Engineer: A tyrosine sits on a loop of the target, a WYL domain-containing protein from Balneolales, and our nanobody covers it with framework aromatics.

Target sequence: MSKVTETQQTILRHLIYTEHYNYIREETGLAVGVIRDDLITLSHLNMIEIFEDQDGTAGRKIRHFDNDHPELFHYRATKWGLDAMSSR

Starting nanobody: EVQLVESGGGLVQPGGSLRLSCAASGGTSSLYRIGWFRQAPGKEREFVAAIVPLYGLTAYADSVKGRFTISADNSKNTAYLQMNSLKPEDTAVYYCAKDETRDGTDWGQGTLVTVSS

Folding the sequences together gives this model.
Amino acid sequence: MSKVTETQQTILRHLIYTEHYNYIREETGLAVGVIRDDLITLSHLNMIEIFEDQDGTAGRKIRHFDNDHPELFHYRATKWGLDAMSSR
Amino acid sequence: EVQLVESGGGLVQPGGSLRLSCAASGGTSSLYRIGWFRQAPGKEREFVAAIVPLYGLTAYADSVKGRFTISADNSKNTAYLQMNSLKPEDTAVYYCAKDETRDGTDWGQGTLVTVSS
């Protein structure tokens, strides 16, 4: 099982249900560059799912988000992501 | 095929309590992630609470934090939503949904909660 960094675990803890990028930023207080890099890494590890924004709510599931504009998407931890954050 | 059935709704006075149940049927698989949602008349369905029973992870909407508690009984494949200090604005049809539920295609009938003053 892949290990996650401290900031990645913090992000995953806020993605138990589907949440918009702004929720992640507000709840974690992490720098935007850290959030962007962690979302990219978690996506590559299949630890999050990504959804298009549809009028403020999560829409269609997509494979990859626009890495330059993470604020346009919603995210949810996968089973693998929840498992990884819950192991030590 | 796992189906979720909501129950426990009713009429209650402001300040009262209700406990909703979400029972899984039609399969033997454990539910990994269960959520509660609600929809008031003329409004969009909104998230209320979620639980991942295996890890005891929970999440709550800000509007219900401190008043509602989600729990699960893994041996019964059932999730519960304990609603305390109910307010008229909690009036809605409450739905539970499993991990795969997305665009309202798997929603059940729900259970009506009316908080009347």

What surrounds that tyrosine?

Analyst: All structures and binding effects here are computed estimates, with no experimental test behind them. Numbering runs sequentially along each chain, without an antibody scheme. The tyrosine is target Tyr17, against binder Phe37 and Phe47. The site also includes neighboring Ile16, a strand bearing Arg76 and Ala77, and a mostly helical stretch from Lys79 to Ser86.

Engineer: Take Val52Ala with Leu57Pro, in the binder's CDR2. Val52 rests on target Leu82, while Leu57 grazes Ile16, Leu82, Met85 and Ser86. What happens?

Analyst: The design ranks far lower than the start, with no reliable pose. Alanine removes hydrophobic bulk and proline restricts the backbone, so either could unsettle the loop.

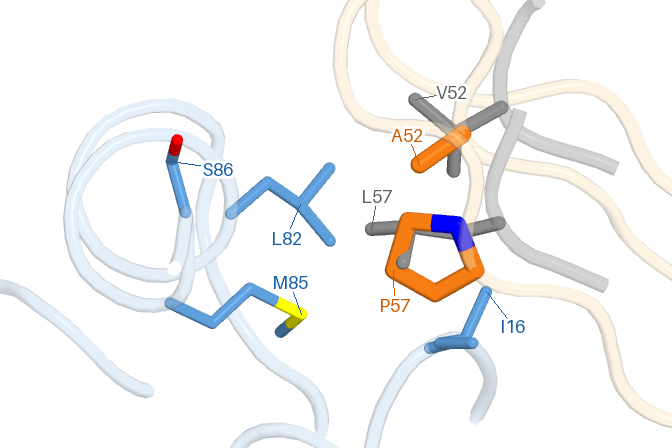
Leu57Pro and Val52Ala near target Ile16, Leu82, Met85 and Ser86, with old side chains gray, new ones orange and target residues blue. Dashes in these pictures mark polar contacts in a single prediction; the text follows the consensus of the predictions, so the two can differ.

Engineer: What about Leu57Gln with Thr58Val? Like Leu57, Thr58 only brushes target Ile16.

Analyst: That underperforms in silico. Gln57 packs on Met85 and Val58 still only brushes Ile16. Binder Val52 gains Ile16, but binder Tyr32 loses its Leu82 packing and Asp83 hydrogen bond. A polar amide may suit this greasy patch poorly. The start remains the working design.

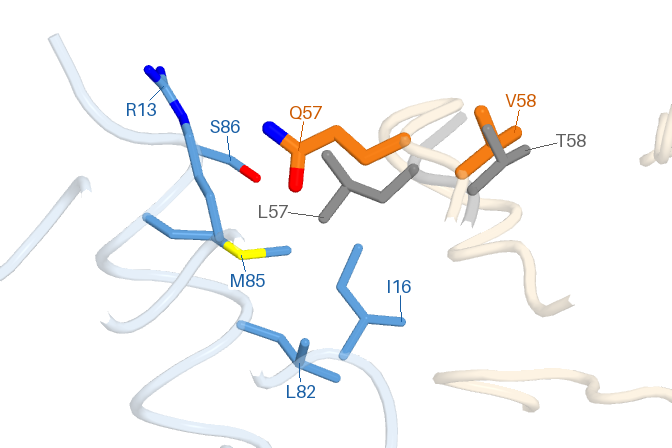
Leu57Gln and Thr58Val beside target Ile16, Leu82 and Met85.

Engineer: And Leu57Phe with Arg102Phe? In CDR3, Arg102 lies against target Phe51 and hydrogen-bonds to the Gly59 backbone.

Analyst: This ranks higher and becomes the working design. Phe57 packs against Ile16, Leu82, Met85 and Ser86, which leucine merely skimmed, and Phe102 settles on Tyr17. Both rings plausibly bury more nonpolar surface, though their contributions can't be separated.

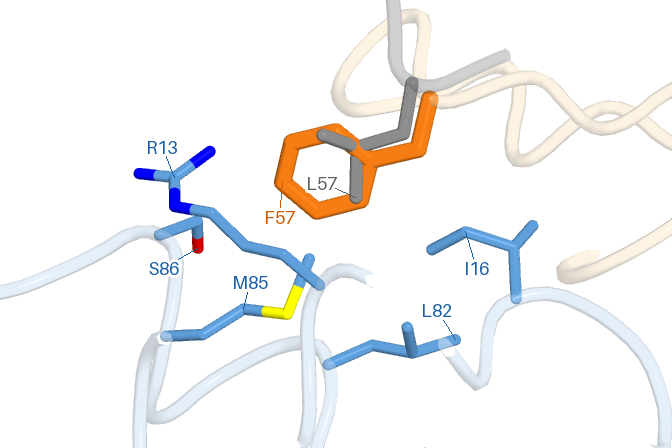
Leu57Phe among target Arg13, Ile16, Leu82, Met85 and Ser86.

Engineer: In CDR1, consider Tyr32Leu with Arg33Lys. Tyr32 packs on target Lys79 and Leu82 and hydrogen-bonds to Asp83 and the Lys79 backbone. Arg33 hydrogen-bonds to the Ile16 and Ala77 backbones and leans on Arg76 despite their like charges.

Analyst: The pair is computed to be strongly unfavorable, and no convincing pose emerges. Leucine lacks the hydroxyl, while lysine keeps the charge but may not bridge separate backbone carbonyls as arginine's broad guanidinium can.

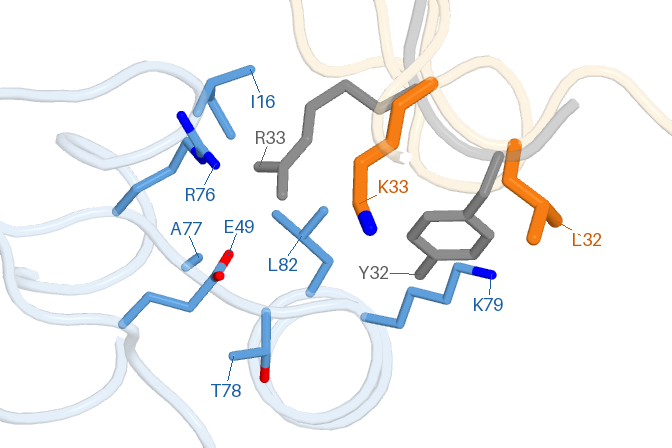
Arg33Lys and Tyr32Leu, overlaid on the earlier pose, near target Ile16, Arg76, Ala77 and Lys79.

Engineer: How about Arg33Phe, at that same backbone-bonding position, with Asp99Trp? CDR3's Asp99 has no steady target contact in the working design.

Analyst: It is much less likely to bind, by the model, which can't place it confidently. Phenylalanine cannot donate arginine's hydrogen bonds, and tryptophan may crowd CDR3.

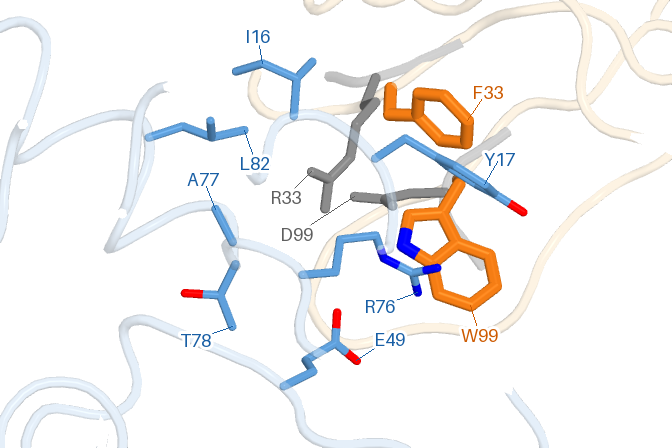
Arg33Phe and Asp99Trp, overlaid on the earlier pose, near target Ile16, Tyr17, Arg76 and Ala77.

Engineer: Take Tyr55Arg with Phe57Val. CDR2's Tyr55 packs on and hydrogen-bonds to target Asp83 and Ser86, and Phe57 covers Ile16, Leu82, Met85 and Ser86.

Analyst: They are predicted to destabilize the complex greatly. Arg55 bonds to the Asp83 and Met85 backbones and packs on Met85, while Val57 reaches only Arg13 and Ile16. Binder Arg33 and Val52 gain Ile16, but Tyr32 loses its hydrogen bonds and Leu82 packing. Without these rings, the helix probably has too little cover.

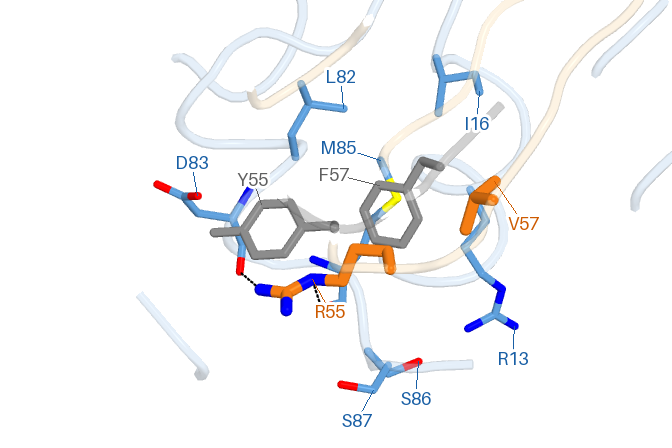
Tyr55Arg and Phe57Val near target Arg13, Ile16, Asp83 and Met85.

Engineer: What of Tyr32Asp with Asp99Trp? Tyr32 holds target Lys79, Leu82 and Asp83, and Asp99 has no steady partner.

Analyst: The design ranks far lower, without a trustworthy pose. Trp99 has now appeared in both this design and the Arg33Phe one, which makes it a suspect and leaves Asp32 hard to judge.

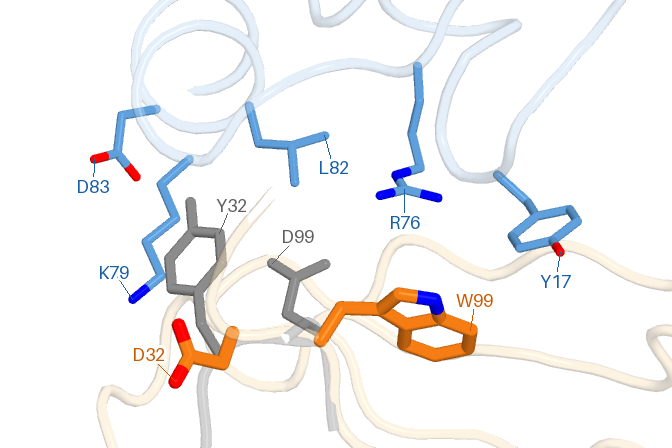
Tyr32Asp and Asp99Trp, overlaid on the earlier pose, near target Arg76, Lys79 and Asp83.

Engineer: And Arg33Leu with Asp99Gln, replacing the arginine that bonds to the target backbone and the unpartnered aspartate?

Analyst: This underperforms badly in silico, with its placement unresolved. Glutamine is a milder substitution than tryptophan, so suspicion falls on losing Arg33, although Asp99 might help shape CDR3.

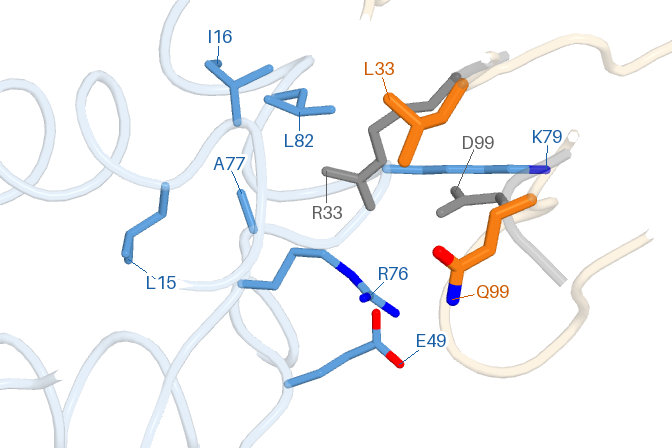
Arg33Leu and Asp99Gln, overlaid on the earlier pose, near target Ile16, Arg76 and Ala77.

Engineer: Consider Val52Tyr with Tyr55His. Val52 touches target Leu82, and Tyr55 engages Asp83 and Ser86.

Analyst: That is computed to be highly unfavorable. The pose shifts, with Tyr52 still on Leu82 and His55 keeping only Ser86. Binder Phe57 loses Ser86, and binder Ala59 loses Ile16. The bulky tyrosine may push the loop aside, and histidine may be too short for Asp83.

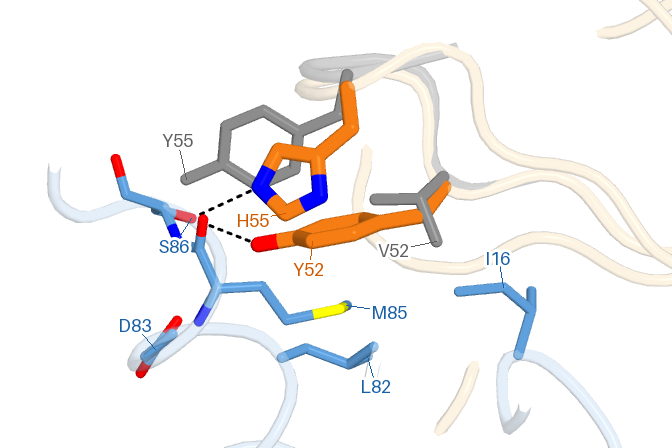
Tyr55His and Val52Tyr near target Leu82, Asp83 and Ser86, with the old binder overlaid on the new pose.

Engineer: How does Ser30Val with Phe57Ile fare? CDR1's Ser30 makes no lasting contact, while Phe57 spans target Ile16, Leu82, Met85 and Ser86.

Analyst: It ranks much lower. Val30 finds no partner either, and Ile57 retains only Ile16 and Met85, though binder Arg33 gains Ile16. The smaller footprint at 57 is the likelier cause, suggesting that hydrophobicity alone isn't enough.

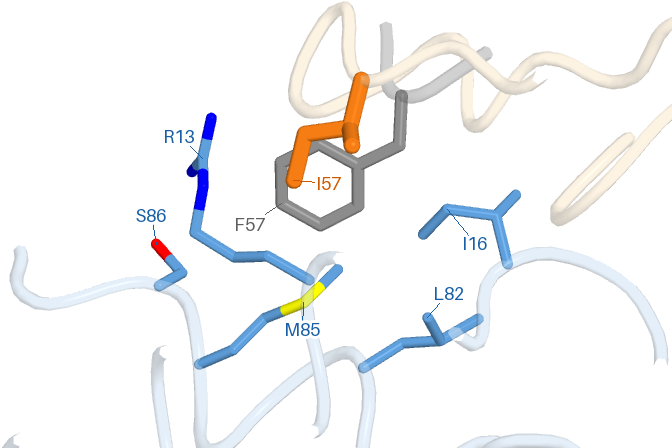
Phe57Ile among target Arg13, Ile16, Leu82, Met85 and Ser86.

Engineer: What about Arg33Trp with Tyr55Arg? The old residues bond to the target's Ile16 and Ala77 backbones and to Asp83 and Ser86, respectively.

Analyst: Binding is far less likely, by the model, and no dependable pose appears. Tryptophan's lone ring NH probably can't replace the guanidinium, and position 55 loses its ring as well.

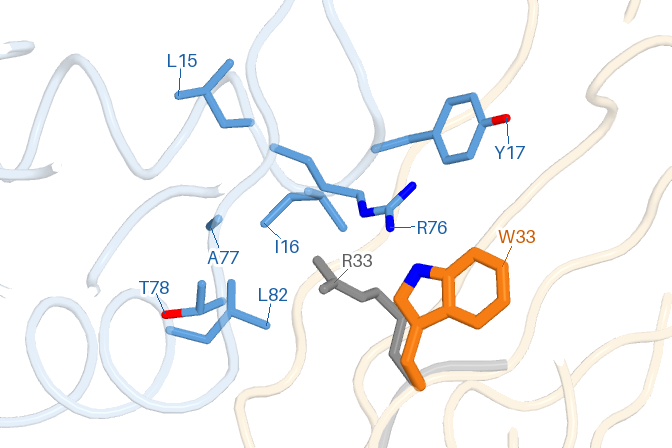
Arg33Trp, overlaid on the earlier pose, near target Ile16, Arg76 and Ala77.

Engineer: Take Tyr32Asp with Tyr55Trp. Both tyrosines hydrogen-bond to target Asp83, with Tyr32 also on Lys79 and Leu82, and Tyr55 on Ser86.

Analyst: This outperforms the working design in silico and replaces it. Asp32 forms a salt bridge with Lys79, despite sitting near the like-charged Asp83. Trp55 hydrogen-bonds to the Leu82 backbone and packs on Met85 and Ser86. Binder Arg33 and Val52 gain Ile16, and Phe57 gains Arg13. Charge pairing and a broader ring may both help. Asp32 is evidently tolerated here, so its earlier result probably reflects Trp99 or the absence of Trp55.

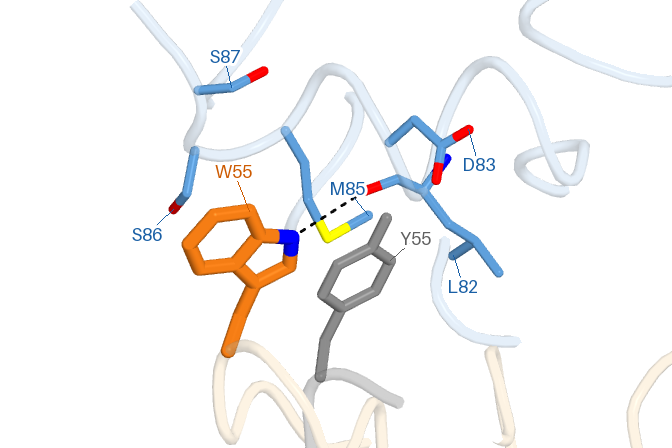
Tyr55Trp beside target Leu82, Asp83, Met85 and Ser86.

Engineer: From there, what about Val52Asn with Trp55Arg? Val52 now rests on target Ile16, and Trp55 on Met85 and Ser86, with its bond to Leu82.

Analyst: The pair is predicted to destabilize the complex severely, leaving no credible pose. Both mutations put polar groups against largely nonpolar surface, which is probably costly.

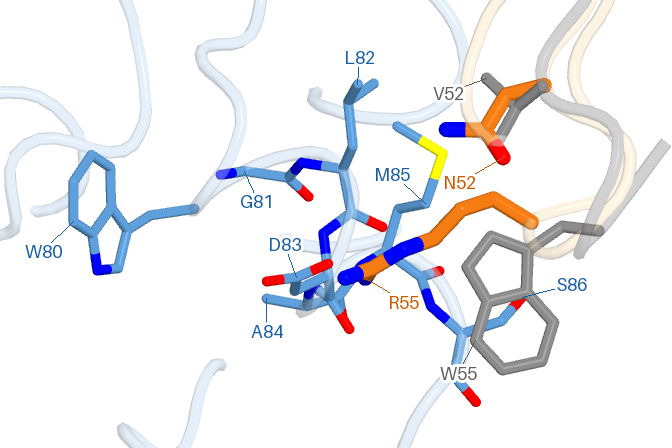
Trp55Arg and Val52Asn, overlaid on the earlier pose, near target Leu82, Met85 and Ser86.

Engineer: And Asp32Glu with Ala50Gly? Asp32 pairs with target Lys79, and CDR2's Ala50 just skims Ile16.

Analyst: The design ranks far lower and has no settled pose. The contacts don't readily explain so large a drop. Glutamate's extra length might misplace the charge, or glycine might loosen the strand.

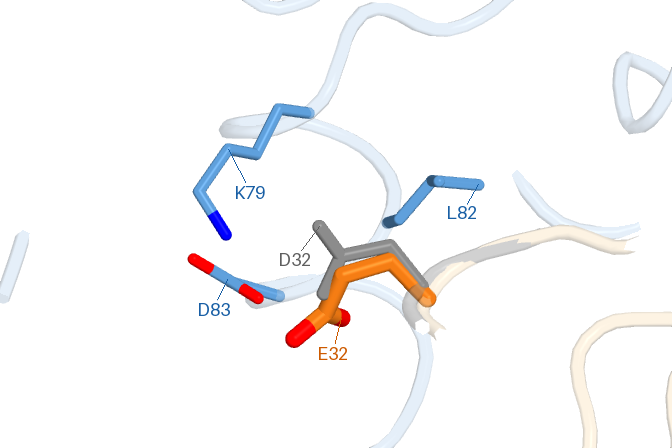
Asp32Glu, overlaid on the earlier pose, near target Lys79, Leu82 and Asp83.

Engineer: Consider Phe57Ser with Asp103Arg. Phe57 now packs on target Arg13, Ile16 and Met85, and CDR3's Asp103 forms a salt bridge with Arg76.

Analyst: That is computed to be very unfavorable, and the binder can't be placed reliably. Serine would leave the hydrophobic patch bare, while arginine would turn attraction to Arg76 into repulsion.

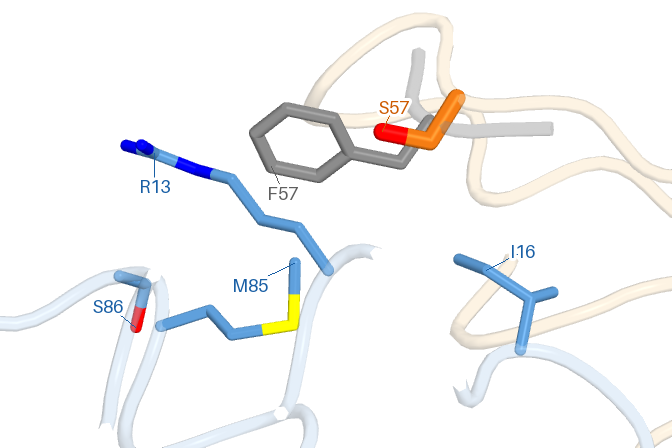
Phe57Ser near target Arg13, Ile16, Met85 and Ser86.

Engineer: What of Val52Lys with Phe57Trp, both at positions that touch target Ile16?

Analyst: It underperforms heavily in silico, again lacking a clear pose. Lysine may bury a charge, and tryptophan may be too large, but this pairing can't tell us which matters.

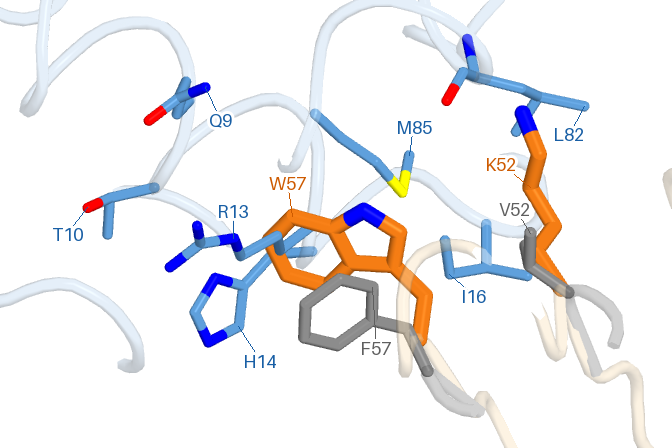
Phe57Trp and Val52Lys, overlaid on the earlier pose, near target Arg13, Ile16, Leu82 and Met85.

Engineer: How about Phe102Ala with Asp103Gly? Phe102 lies on target Tyr17, and Asp103 pairs with Arg76.

Analyst: This ranks much lower, and the pose moves. Ala102 has no steady contact, and Gly103 only grazes target Ala58. Binder Phe47 loses Tyr17, and Arg33 stops packing on Ile16 and Leu82. New contacts, from binder Gly35's backbone to Tyr17 and from Trp55 to Lys79 and Leu82, apparently don't compensate. The CDR3 pair seems to steady the orientation.

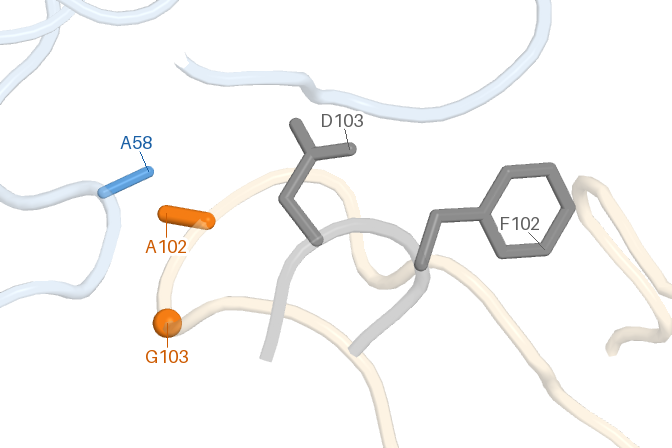
Asp103Gly and Phe102Ala with target Ala58, the old binder overlaid on the new pose.

Engineer: And Trp55Tyr with Phe57Ile? Both old rings touch target Met85, with Trp55 also on Leu82 and Ser86, and Phe57 on Arg13 and Ile16.

Analyst: The design is far less likely to bind, by the model. Tyr55 packs on and hydrogen-bonds to Ser86, and Ile57 keeps Arg13 and Ile16. Neither covers Met85, which plausibly accounts for the drop.

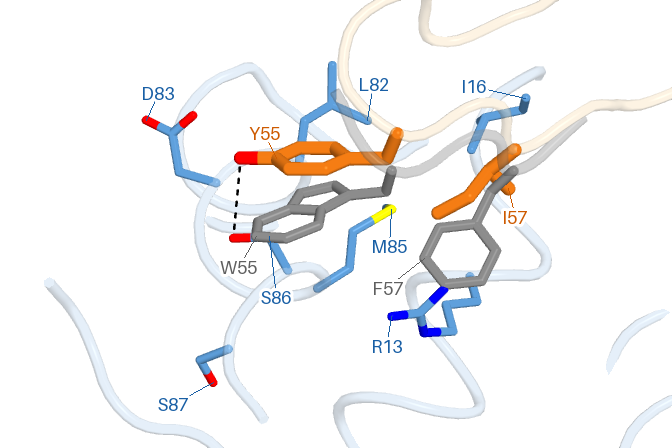
Trp55Tyr and Phe57Ile near target Arg13, Ile16, Met85 and Ser86.

Engineer: Which design comes out best overall?

Analyst: The one carrying Tyr32Asp, Tyr55Trp, Leu57Phe and Arg102Phe. It ranks far higher than the start, and its predicted interface is moderately confident.

Final nanobody: EVQLVESGGGLVQPGGSLRLSCAASGGTSSLDRIGWFRQAPGKEREFVAAIVPLWGFTAYADSVKGRFTISADNSKNTAYLQMNSLKPEDTAVYYCAKDETFDGTDWGQGTLVTVSS

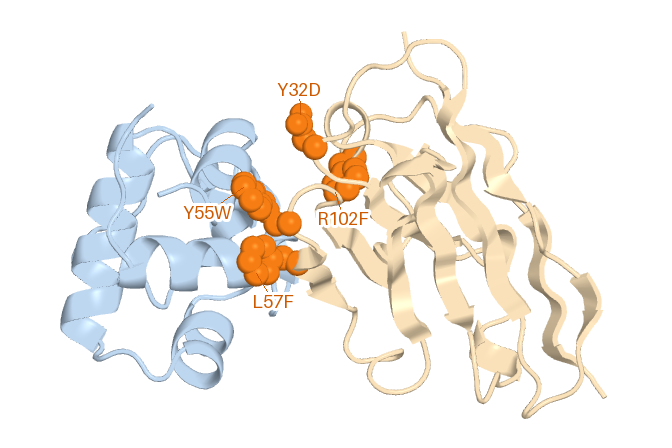
The final complex, with the target pale blue, the binder pale orange and side chains that differ from the start as orange spheres.

Engineer: So what does this target want from a binder?

Analyst: The predictions favor aromatic cover for its nonpolar surfaces: binder Trp55 and Phe57 around Met85, and Phe37, Phe47 and Phe102 around Tyr17. Compact Val52 and Ala59 suit target Ile16. Binder Arg33 supplies hydrogen bonds to the Ile16 and Ala77 backbones, while Asp32 and Asp103 complement target Lys79 and Arg76.

Mutations came in pairs, so individual roles remain inferences. With that caution, the predictions argue against replacing Arg33, even with lysine, putting bulk or polarity at 52, placing arginine at 55, giving up the phenyl ring at 57, disturbing Asp99, or stripping the ring and acid from 102 and 103.